# A nanobody against the phosphate import protein PstB

The nanobody covers a patch of loops, strands and helical surface on PstB, the phosphate import ATP-binding protein of the Streptococcus dysgalactiae group. Every structure and binding outcome here is predicted by computation rather than measured.

Target: MEILTLSHYQLEVGGNLLLSINQLHLHQGDKVFLIGDNGSGKTSFLQTLIGERRSYQGQLSLHSDVAYLPQLQAAQNQSGGEKVMASLKVLFQKNASLLILDEPSSHLDKANQKWLIHQLKRYRGTLLVVSHDRYLMNQIAQQIWAIEKQDIKVYQGNYDAYRQVKELEMQKQLLKRLTISVR

Starting nanobody: QVQLVESGGGLVQAGGSLTLSCVASGRTSSIYRMGWFRQAPGKEREFVAAINLRDGKTNYADSVKGRFTISRDDAKNTVYLQMNSLKPEETAVYYCAAYQHEYDEGVLFRKAYWGQGTQVTVSS

Structure prediction before any mutation:
């Protein structure tokens, strides 16, 4: 069952077009990690999904209860990890049908990261996570959504599988360029 | 706590029109989006239309675009669905939905509330 649908979706932030997505779907039970360069629109994209940001064009439908963990603003002391842990405990206790997590492991020590992985493995709903944590992605992700050229390209599997596909694509592009150059 | 009451359903001939209403009551000030879903017998509930109550932006399922119009009356906490050129396959129970934000321990929860539904029957 599709719970999120985007059609001809365009995201602008500060007058800059960050995303232009013709079609994208999230299905019930999907475990998705969203990756992309800093400034590519990851957080703004999540904010449009949950209704916190209105600056988009096109169609966006979301049919689920959501628990959204926003990105923690710069934690300048040890309380940052404690705040994230308190948020995560409440989040899992409520057991929403869709979890949207923005950088959930960035302030956690190793013990709490293991706890988070255990909770995510037990979670049966739909998951959409922004993270750069390769270990977390390899433990949890079933799809990688990669921001490329202002679009979201969908890759099946975890981060290691995504990297293998990207390495093959880069080898194909290099070989193609060498072929064109010899002509 | 939010309660939703739909009205305006009924029997209509193919090609005809109906207007559905949904009145929200209770703790309505934090509702940011309202919409309509429908469920035909033996099928899953499907999205029809929605409106963002902060900026008026609307969304429609492809199957109804150009024929259905969602609108609102903020003074009455009511949204309307104008359905034109109705087809027999649009026979269903139509449900109103409302979405609001709640914050707890730095987590934003998006909660959905549903009405009891109103039957729309389109005869051929």
């Amino acid at each position: 069952m599709e719970i999120l649908t985007l059609s001809h979706y365009q995201l602008e932030v500060g007058g800059n077009l960050l995303l232009s997505i013709n079609q994208l779907h999230l299905h019930q039970g999907d475990k998705v990690f969203l990756i992309g360069d800093n400034g590519s629109g990851k957080t703004s994209f999540l904010q449009t999904l949950i209704g916190e940001r209105r600056s988009y064009q096109g169609q966006l439908s979301l049919h689920s209860d959501v628990a959204y963990l926003p990105q923690l603003q710069a934690a300048q002391n040890q309380s940052g990890g404690e705040k994230v842990m308190a948020s995560l405990k409440v989040l899992f206790q409520k057991n929403a049908s869709l979890l949207i997590l923005d950088e959930p492991s960035s302030h956690l020590d190793k013990a709490n990261q293991k706890w988070l992985i255990h909770q995510l493995k037990r979670y049966r709903g739909t998951l959409l996570v922004v993270s750069h944590d390769r270990y977390l992605m390899n433990q949890i992700a079933q799809q990688i959504w990669a921001i490329e050229k202002q679009d979201i390209k969908v890759y099946q599997g975890n981060y290691d599988a995504y990297r293998q596909v990207k390495e093959l694509e880069m080898q194909k592009q290099l070989l193609k360029r060498l072929t064109i150059s010899v002509r | 706590q939010v309660q939703l009451v739909e009205s305006g359903g009924g029997l209509v001939q193919a090609g005809g029109s109906l207007t559905l209403s949904c009145v929200a009551s209770g703790r309505t000030s934090s509702i940011y989006r309202m919409g309509w879903f429908r469920q035909a017998p033996g099928k899953e509930r499907e999205f029809v239309a929605a409106i963002n109550l902060r900026d008026g932006k609307t969304n429609y399922a492809d199957s109804v675009k150009g024929r259905f119009t969602i609108s609102r009356d903020d003074a009455k906490n009511t949204v309307y669905l104008q359905m034109n050129s109705l087809k027999p396959e649009e026979t269903a129970v139509y449900y109103c939905a409302a979405y609001q934000h709640e914050y707890d321990e730095g987590v934003l929860f998006r909660k959905a509330y549903w009405g009891q539904g109103t039957q729309v029957t389109v005869s051929s």

Numbering is sequential along each chain rather than by an antibody scheme. The binder's CDR3 lies along target V66 to Y68 and reaches the helix bearing S87, V90, L91 and K94. CDR1 meets target I50 and G51, CDR2 meets R54 to Q59, and the framework covers S61 and H63.

All swaps are in the binder. Each variant is compared with the reference, the best design so far, beginning with the starting nanobody.

## K to N at position 57, H to K at position 101, R to E at position 110

Q: What follows from changing these charges in CDR2 and CDR3?

A: The swaps are predicted to be tolerated, and the reference stays. Binder K101 forms a salt bridge with target E52, while N57 loses target Y56. Binder E110 gives up arginine's hydrogen bonds to target L62 and S64 but keeps the backbone pairing with V66. Gains and losses may cancel.

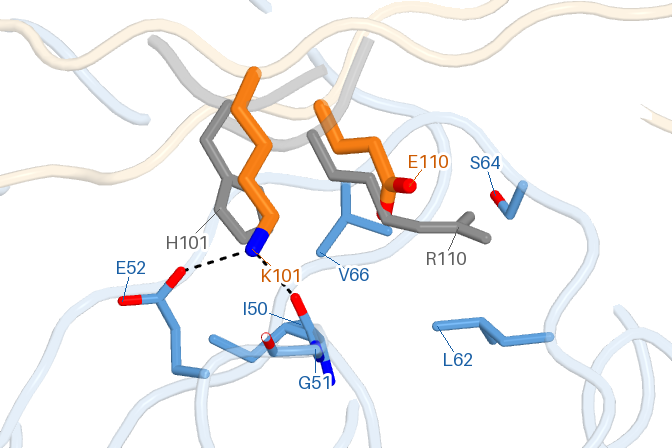
R to E at position 110 and H to K at position 101 near target I50, E52 and V66, with old side chains gray, new ones orange and target residues blue. Each close-up shows one of several predicted models, with close polar atoms joined by dashes; a bond that most other predictions lack is treated as absent in the text.

## Y to F at position 32, D to Y at position 55, V to P at position 107

Q: How does a swap in each CDR fare?

A: The variant comes out far behind in the prediction, with no reliable placement on the target. Binder Y32 hydrogen-bonds to the target I50 backbone, but phenylalanine lacks its hydroxyl. Proline may distort CDR3 where V107 rests on target A67, S87 and L91. These explanations remain guesses.

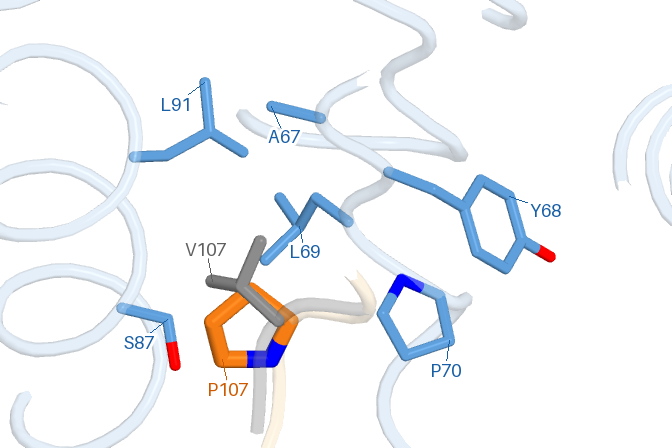
V to P at position 107 beside target A67, S87 and L91.

## R to S at position 54, G to Y at position 106, R to W at position 110

Q: What about a serine in CDR2 and two aromatics in CDR3?

A: They are predicted to diminish binding greatly. Binder S54 replaces a like-charge encounter with target R54 by a hydrogen bond, Y106 reaches target L72 and K83, and W110 lies against target L49 and I50. However, binder Y32 and H101 lose their hydrogen bonds to target I50 and E52, respectively. The rings may displace their neighbours.

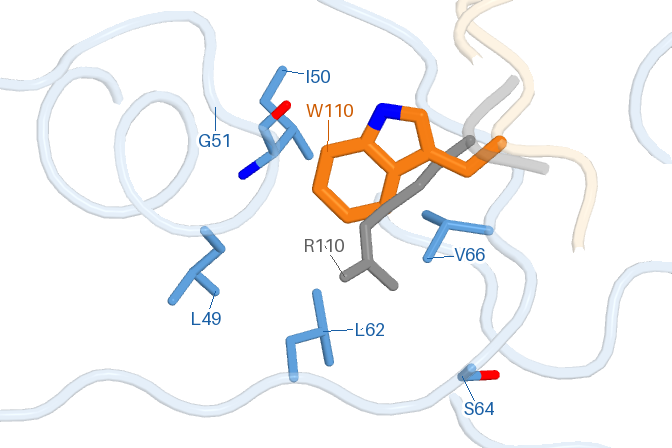
R to W at position 110 among target L49, I50, L62 and V66.

## H to L at position 101, L to T at position 108, F to L at position 109, A to P at position 112

Q: What does this reworking of CDR3 do?

A: It is predicted to boost binding, and the variant becomes the reference. Binder T108 keeps the backbone pairing with target Y68 and hydrogen-bonds to E52, a bond that position 101 gives up as leucine settles against I50. Binder L109 retains target A67 and K94 but releases V90 and L91. Binder P112 trades a hydrogen bond to target D65 for packing and may stiffen the loop. No single swap can be credited.

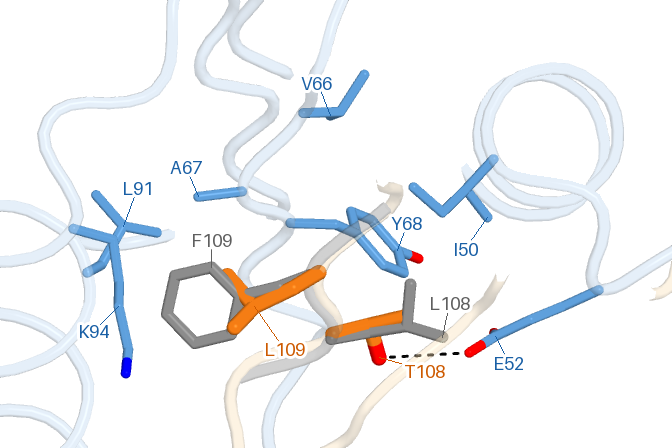
L to T at position 108 and F to L at position 109 near target E52, A67, Y68 and K94.

## Y to V at position 32, N to K at position 52, R to L at position 110

Q: How do two aliphatic residues and a CDR2 lysine compare?

A: This variant is expected to be a stronger binder and takes over as the reference. Binder N52 only grazed target R54, whereas the longer K52 lies against Y56 and hydrogen-bonds to the L60 backbone. Binder L110 keeps target V66 but drops the bonds to L62 and S64, and V32 largely withdraws from target I50 and G51. The added CDR2 anchor may outweigh those losses.

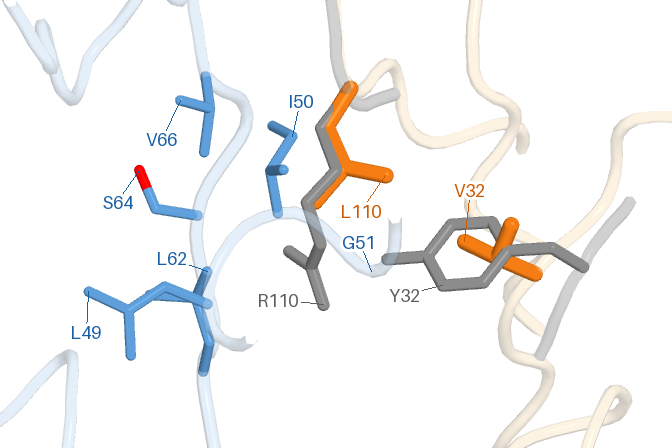
R to L at position 110 and Y to V at position 32 near target I50, G51 and V66.

## L to V at position 101, V to L at position 107, L to I at position 109, L to P at position 110

Q: What happens when CDR3's nonpolar side chains change shape?

A: The change is predicted to be highly damaging, and no dependable pose emerges. Proline lacks the amide hydrogen that binder L110 can offer in pairing with target V66, making it a plausible cause. The swaps at 107 and 109 could also disturb packing against the target helix.

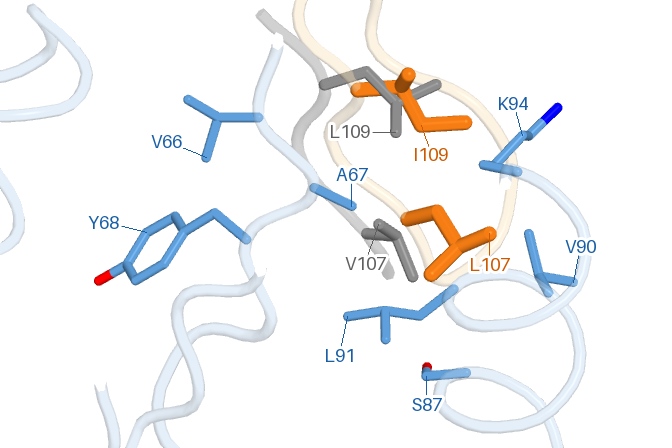
V to L at position 107 and L to I at position 109, laid onto the earlier pose near target A67, V90 and K94.

## K to I at position 52, K to I at position 57, V to S at position 107

Q: How do isoleucines in CDR2 and a serine in CDR3 fare?

A: A much weaker binder is expected. The binder's lysines hydrogen-bond to the backbone of target L60 and Y56, and isoleucine side chains cannot. Binder S107 gains a bond to target S87 but abandons valine's packing on V90 and L91. Either loss could matter.

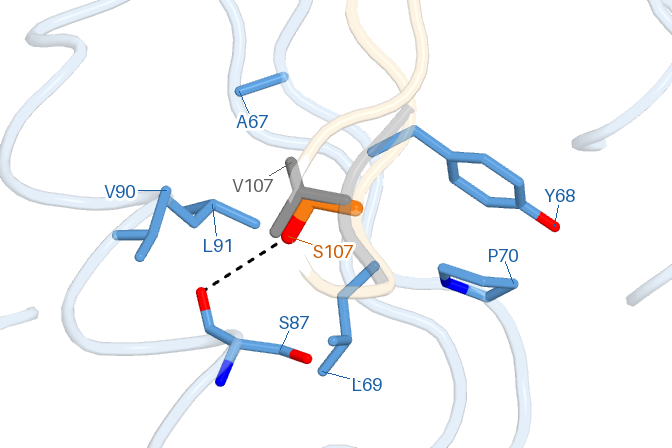
V to S at position 107 beside target S87, V90 and L91.

## R to T at position 33, D to E at position 55, T to I at position 58, L to S at position 101

Q: What comes of these swaps across the CDRs?

A: The variant comes out behind in the prediction. Binder E55 reaches target R54, but T33 loses arginine's bond to target L62, and I58 and S101 give up faint contacts. Elsewhere, binder N59 loses its bond to target Q59, and V107 leaves target V90. These indirect changes may contribute.

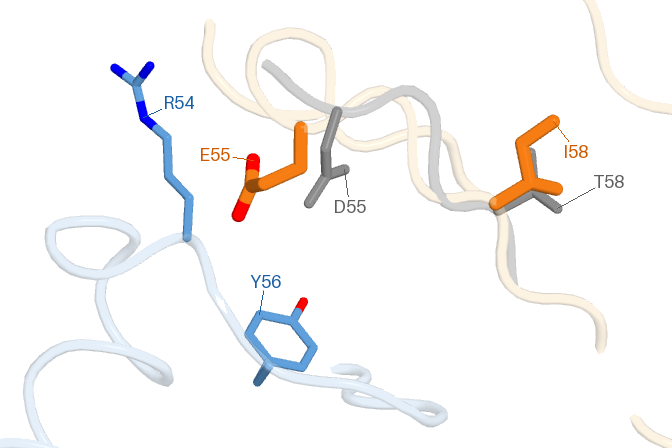
D to E at position 55 and T to I at position 58 near target R54 and Y56.

## R to F at position 33, K to E at position 57, Y to S at position 99

Q: What if a CDR2 charge is reversed alongside CDR1 and CDR3 swaps?

A: Binding is predicted to diminish. Binder E57 bonds to the backbone of target L60 instead of Y56, F33 only brushes target L62, and S99 loses light contact with target H63 and S64. Binder R54 and N59 also lose hydrogen bonds, suggesting a less settled CDR2.

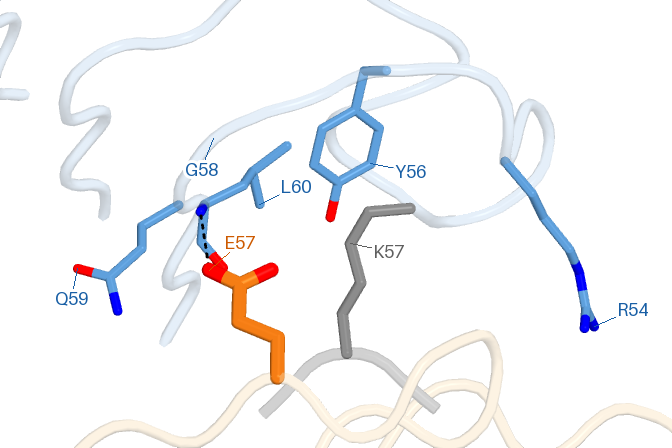
K to E at position 57 near target Y56 and L60.

## Y to L at position 99, L to F at position 109, L to Y at position 110

Q: What is the effect of moving aromatic bulk along CDR3?

A: The prediction puts this variant far behind. Binder F109 regains target V90 and L91, and Y110 reaches target I50 and E52, while L99 makes no lasting contact. But the pose shifts, and the binder loses its holds on target L60, L62 and H63. The rings may fit only by moving the nanobody.

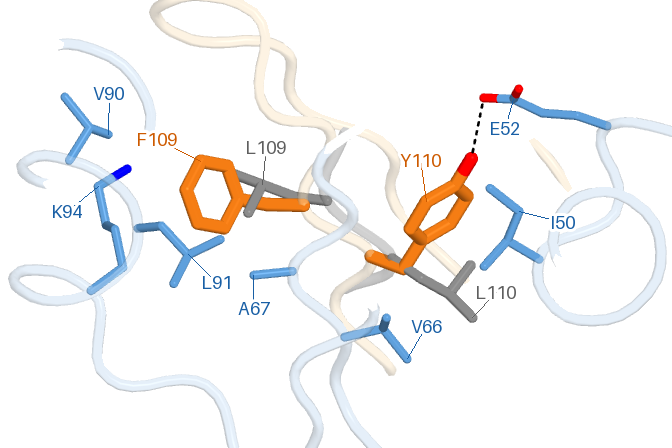
L to Y at position 110 and L to F at position 109 near target E52, V66, V90 and L91.

## N to Y at position 59, D to S at position 104, V to I at position 107

Q: How do these swaps facing the target's strand and helix fare?

A: The variant is expected to be a weaker binder. Binder S104 loses aspartate's salt bridge with target K94, and Y59 exchanges a hydrogen bond to target Q59 for packing along Q59 to S61. Binder I107 touches the same helix residues as valine, so the lost polar contacts are the likelier explanation.

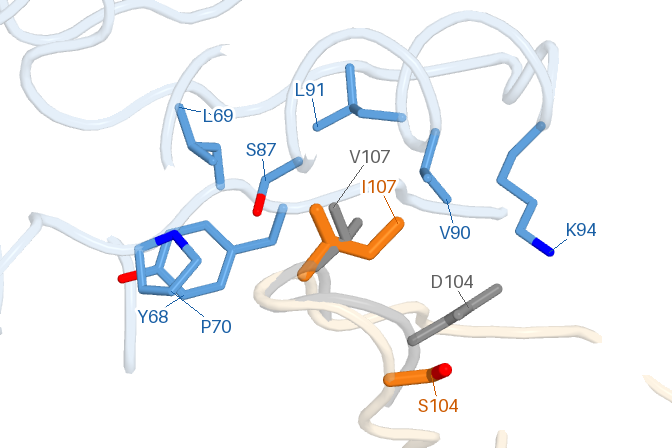
V to I at position 107 and D to S at position 104 beside target S87, V90, L91 and K94.

## N to H at position 59, V to H at position 107, T to F at position 108

Q: What do rings do at these CDR2 and CDR3 sites?

A: They are predicted to be very damaging. Binder H59 preserves the bond to target Q59. Binder F108 adds packing on target I50 and P70 but cannot hydrogen-bond to E52, and H107 loses target S87. Binder D104 and E105 lose packing on the helix, suggesting that the bulk pushes the loop away.

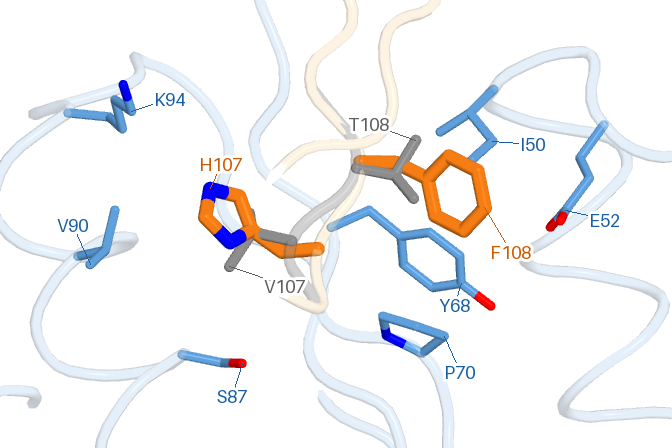
T to F at position 108 and V to H at position 107 near target E52, Y68, S87 and V90.

## I to V at position 31, R to T at position 33, E to G at position 105

Q: What do smaller residues in CDR1 and CDR3 do?

A: They are predicted to be advantageous, making this the new reference. Binder position 31 has no steady target contact either way, and T33 gives up the bond to target L62. Binder G105 loses packing on target V90 but keeps the backbone bond to S87. The contacts do not explain the gain, though glycine may ease the loop's turn. T33 also appeared in a variant that fell behind, so its own effect is unclear.

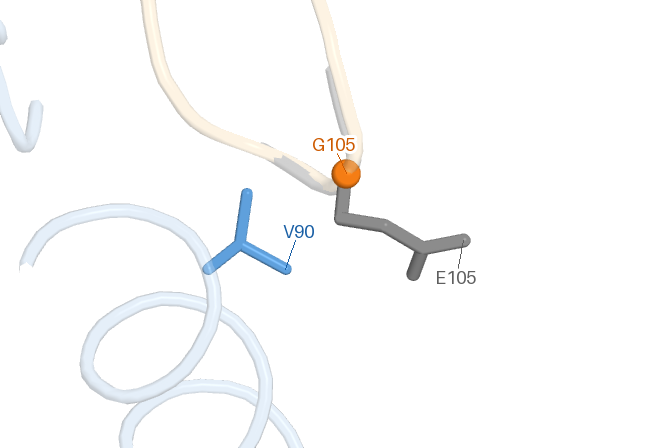
E to G at position 105 beside target V90.

## N to W at position 59, Y to S at position 103, L to F at position 110

Q: What results from adding two rings and removing another?

A: The variant falls far behind in the prediction and has no trustworthy pose. In the reference, binder N59 bonds to target Q59, Y103 merely skims target E52, and L110 fits against target I50 and V66. Crowding at 59 or 110 is possible but unproven.

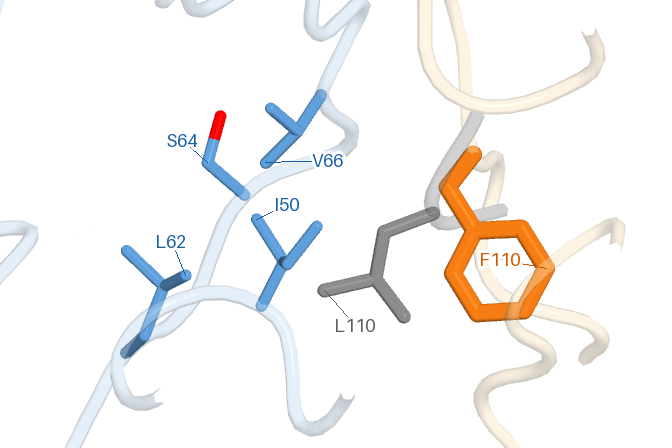
L to F at position 110, laid onto the earlier pose near target I50 and V66.

## T to L at position 28, Y to F at position 99, T to V at position 108

Q: What happens when hydroxyl groups leave CDR1 and CDR3?

A: The swaps are predicted to be tolerated, leaving the reference in place. Binder L28 stays clear of the target, and F99 rests on target S64. Binder V108 trades threonine's bond to target E52 for wider packing and keeps the Y68 backbone pairing. Binder Y103 picks up a bond to E52, which may compensate.

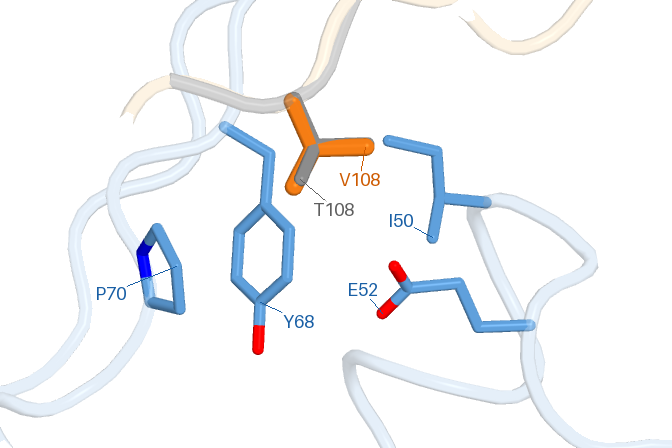
T to V at position 108 among target I50, E52, Y68 and P70.

## What this target wants from a binder

The best design carries V31, V32, T33, K52, L101, G105, T108, L109, L110 and P112. It comes out far ahead of the start in the prediction, with a confidently modelled interface.

Final nanobody: QVQLVESGGGLVQAGGSLTLSCVASGRTSSVVTMGWFRQAPGKEREFVAAIKLRDGKTNYADSVKGRFTISRDDAKNTVYLQMNSLKPEETAVYYCAAYQLEYDGGVTLLKPYWGQGTQVTVSS

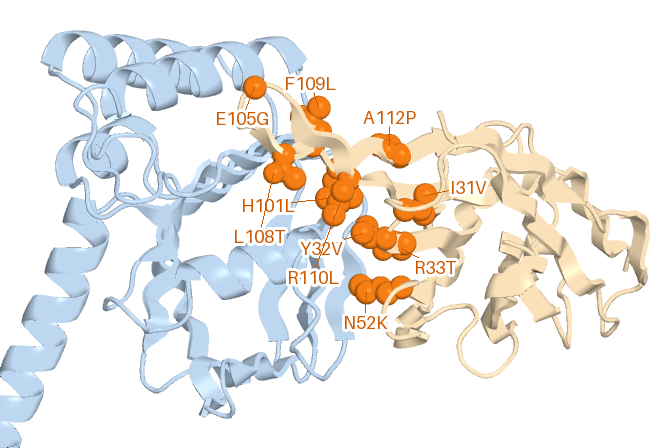
The final complex, with the target pale blue, the binder pale orange and side chains that differ from the start as orange spheres.

The predictions favor a CDR3 whose backbone pairs with target Y68 and V66 through binder positions 108 and 110. Compact side chains suit this stretch: valine at 107 against the helix, threonine or valine at 108, and leucine at 109 and 110. Binder D104 supplies a salt bridge to target K94, while 105 bonds to target S87 without needing a side chain.

In CDR2 they favor hydrogen-bonding side chains: K52 and K57 for the backbone of target L60 and Y56, and N59 for target Q59. The binder's framework F37 and F47 cover target H63.

They disfavor proline at 107 or 110, aromatic rings at 110, and replacing V107 or N59. Every variant with such a swap fell behind, sometimes despite new contacts. Since the swaps always came in groups, these preferences are inferences.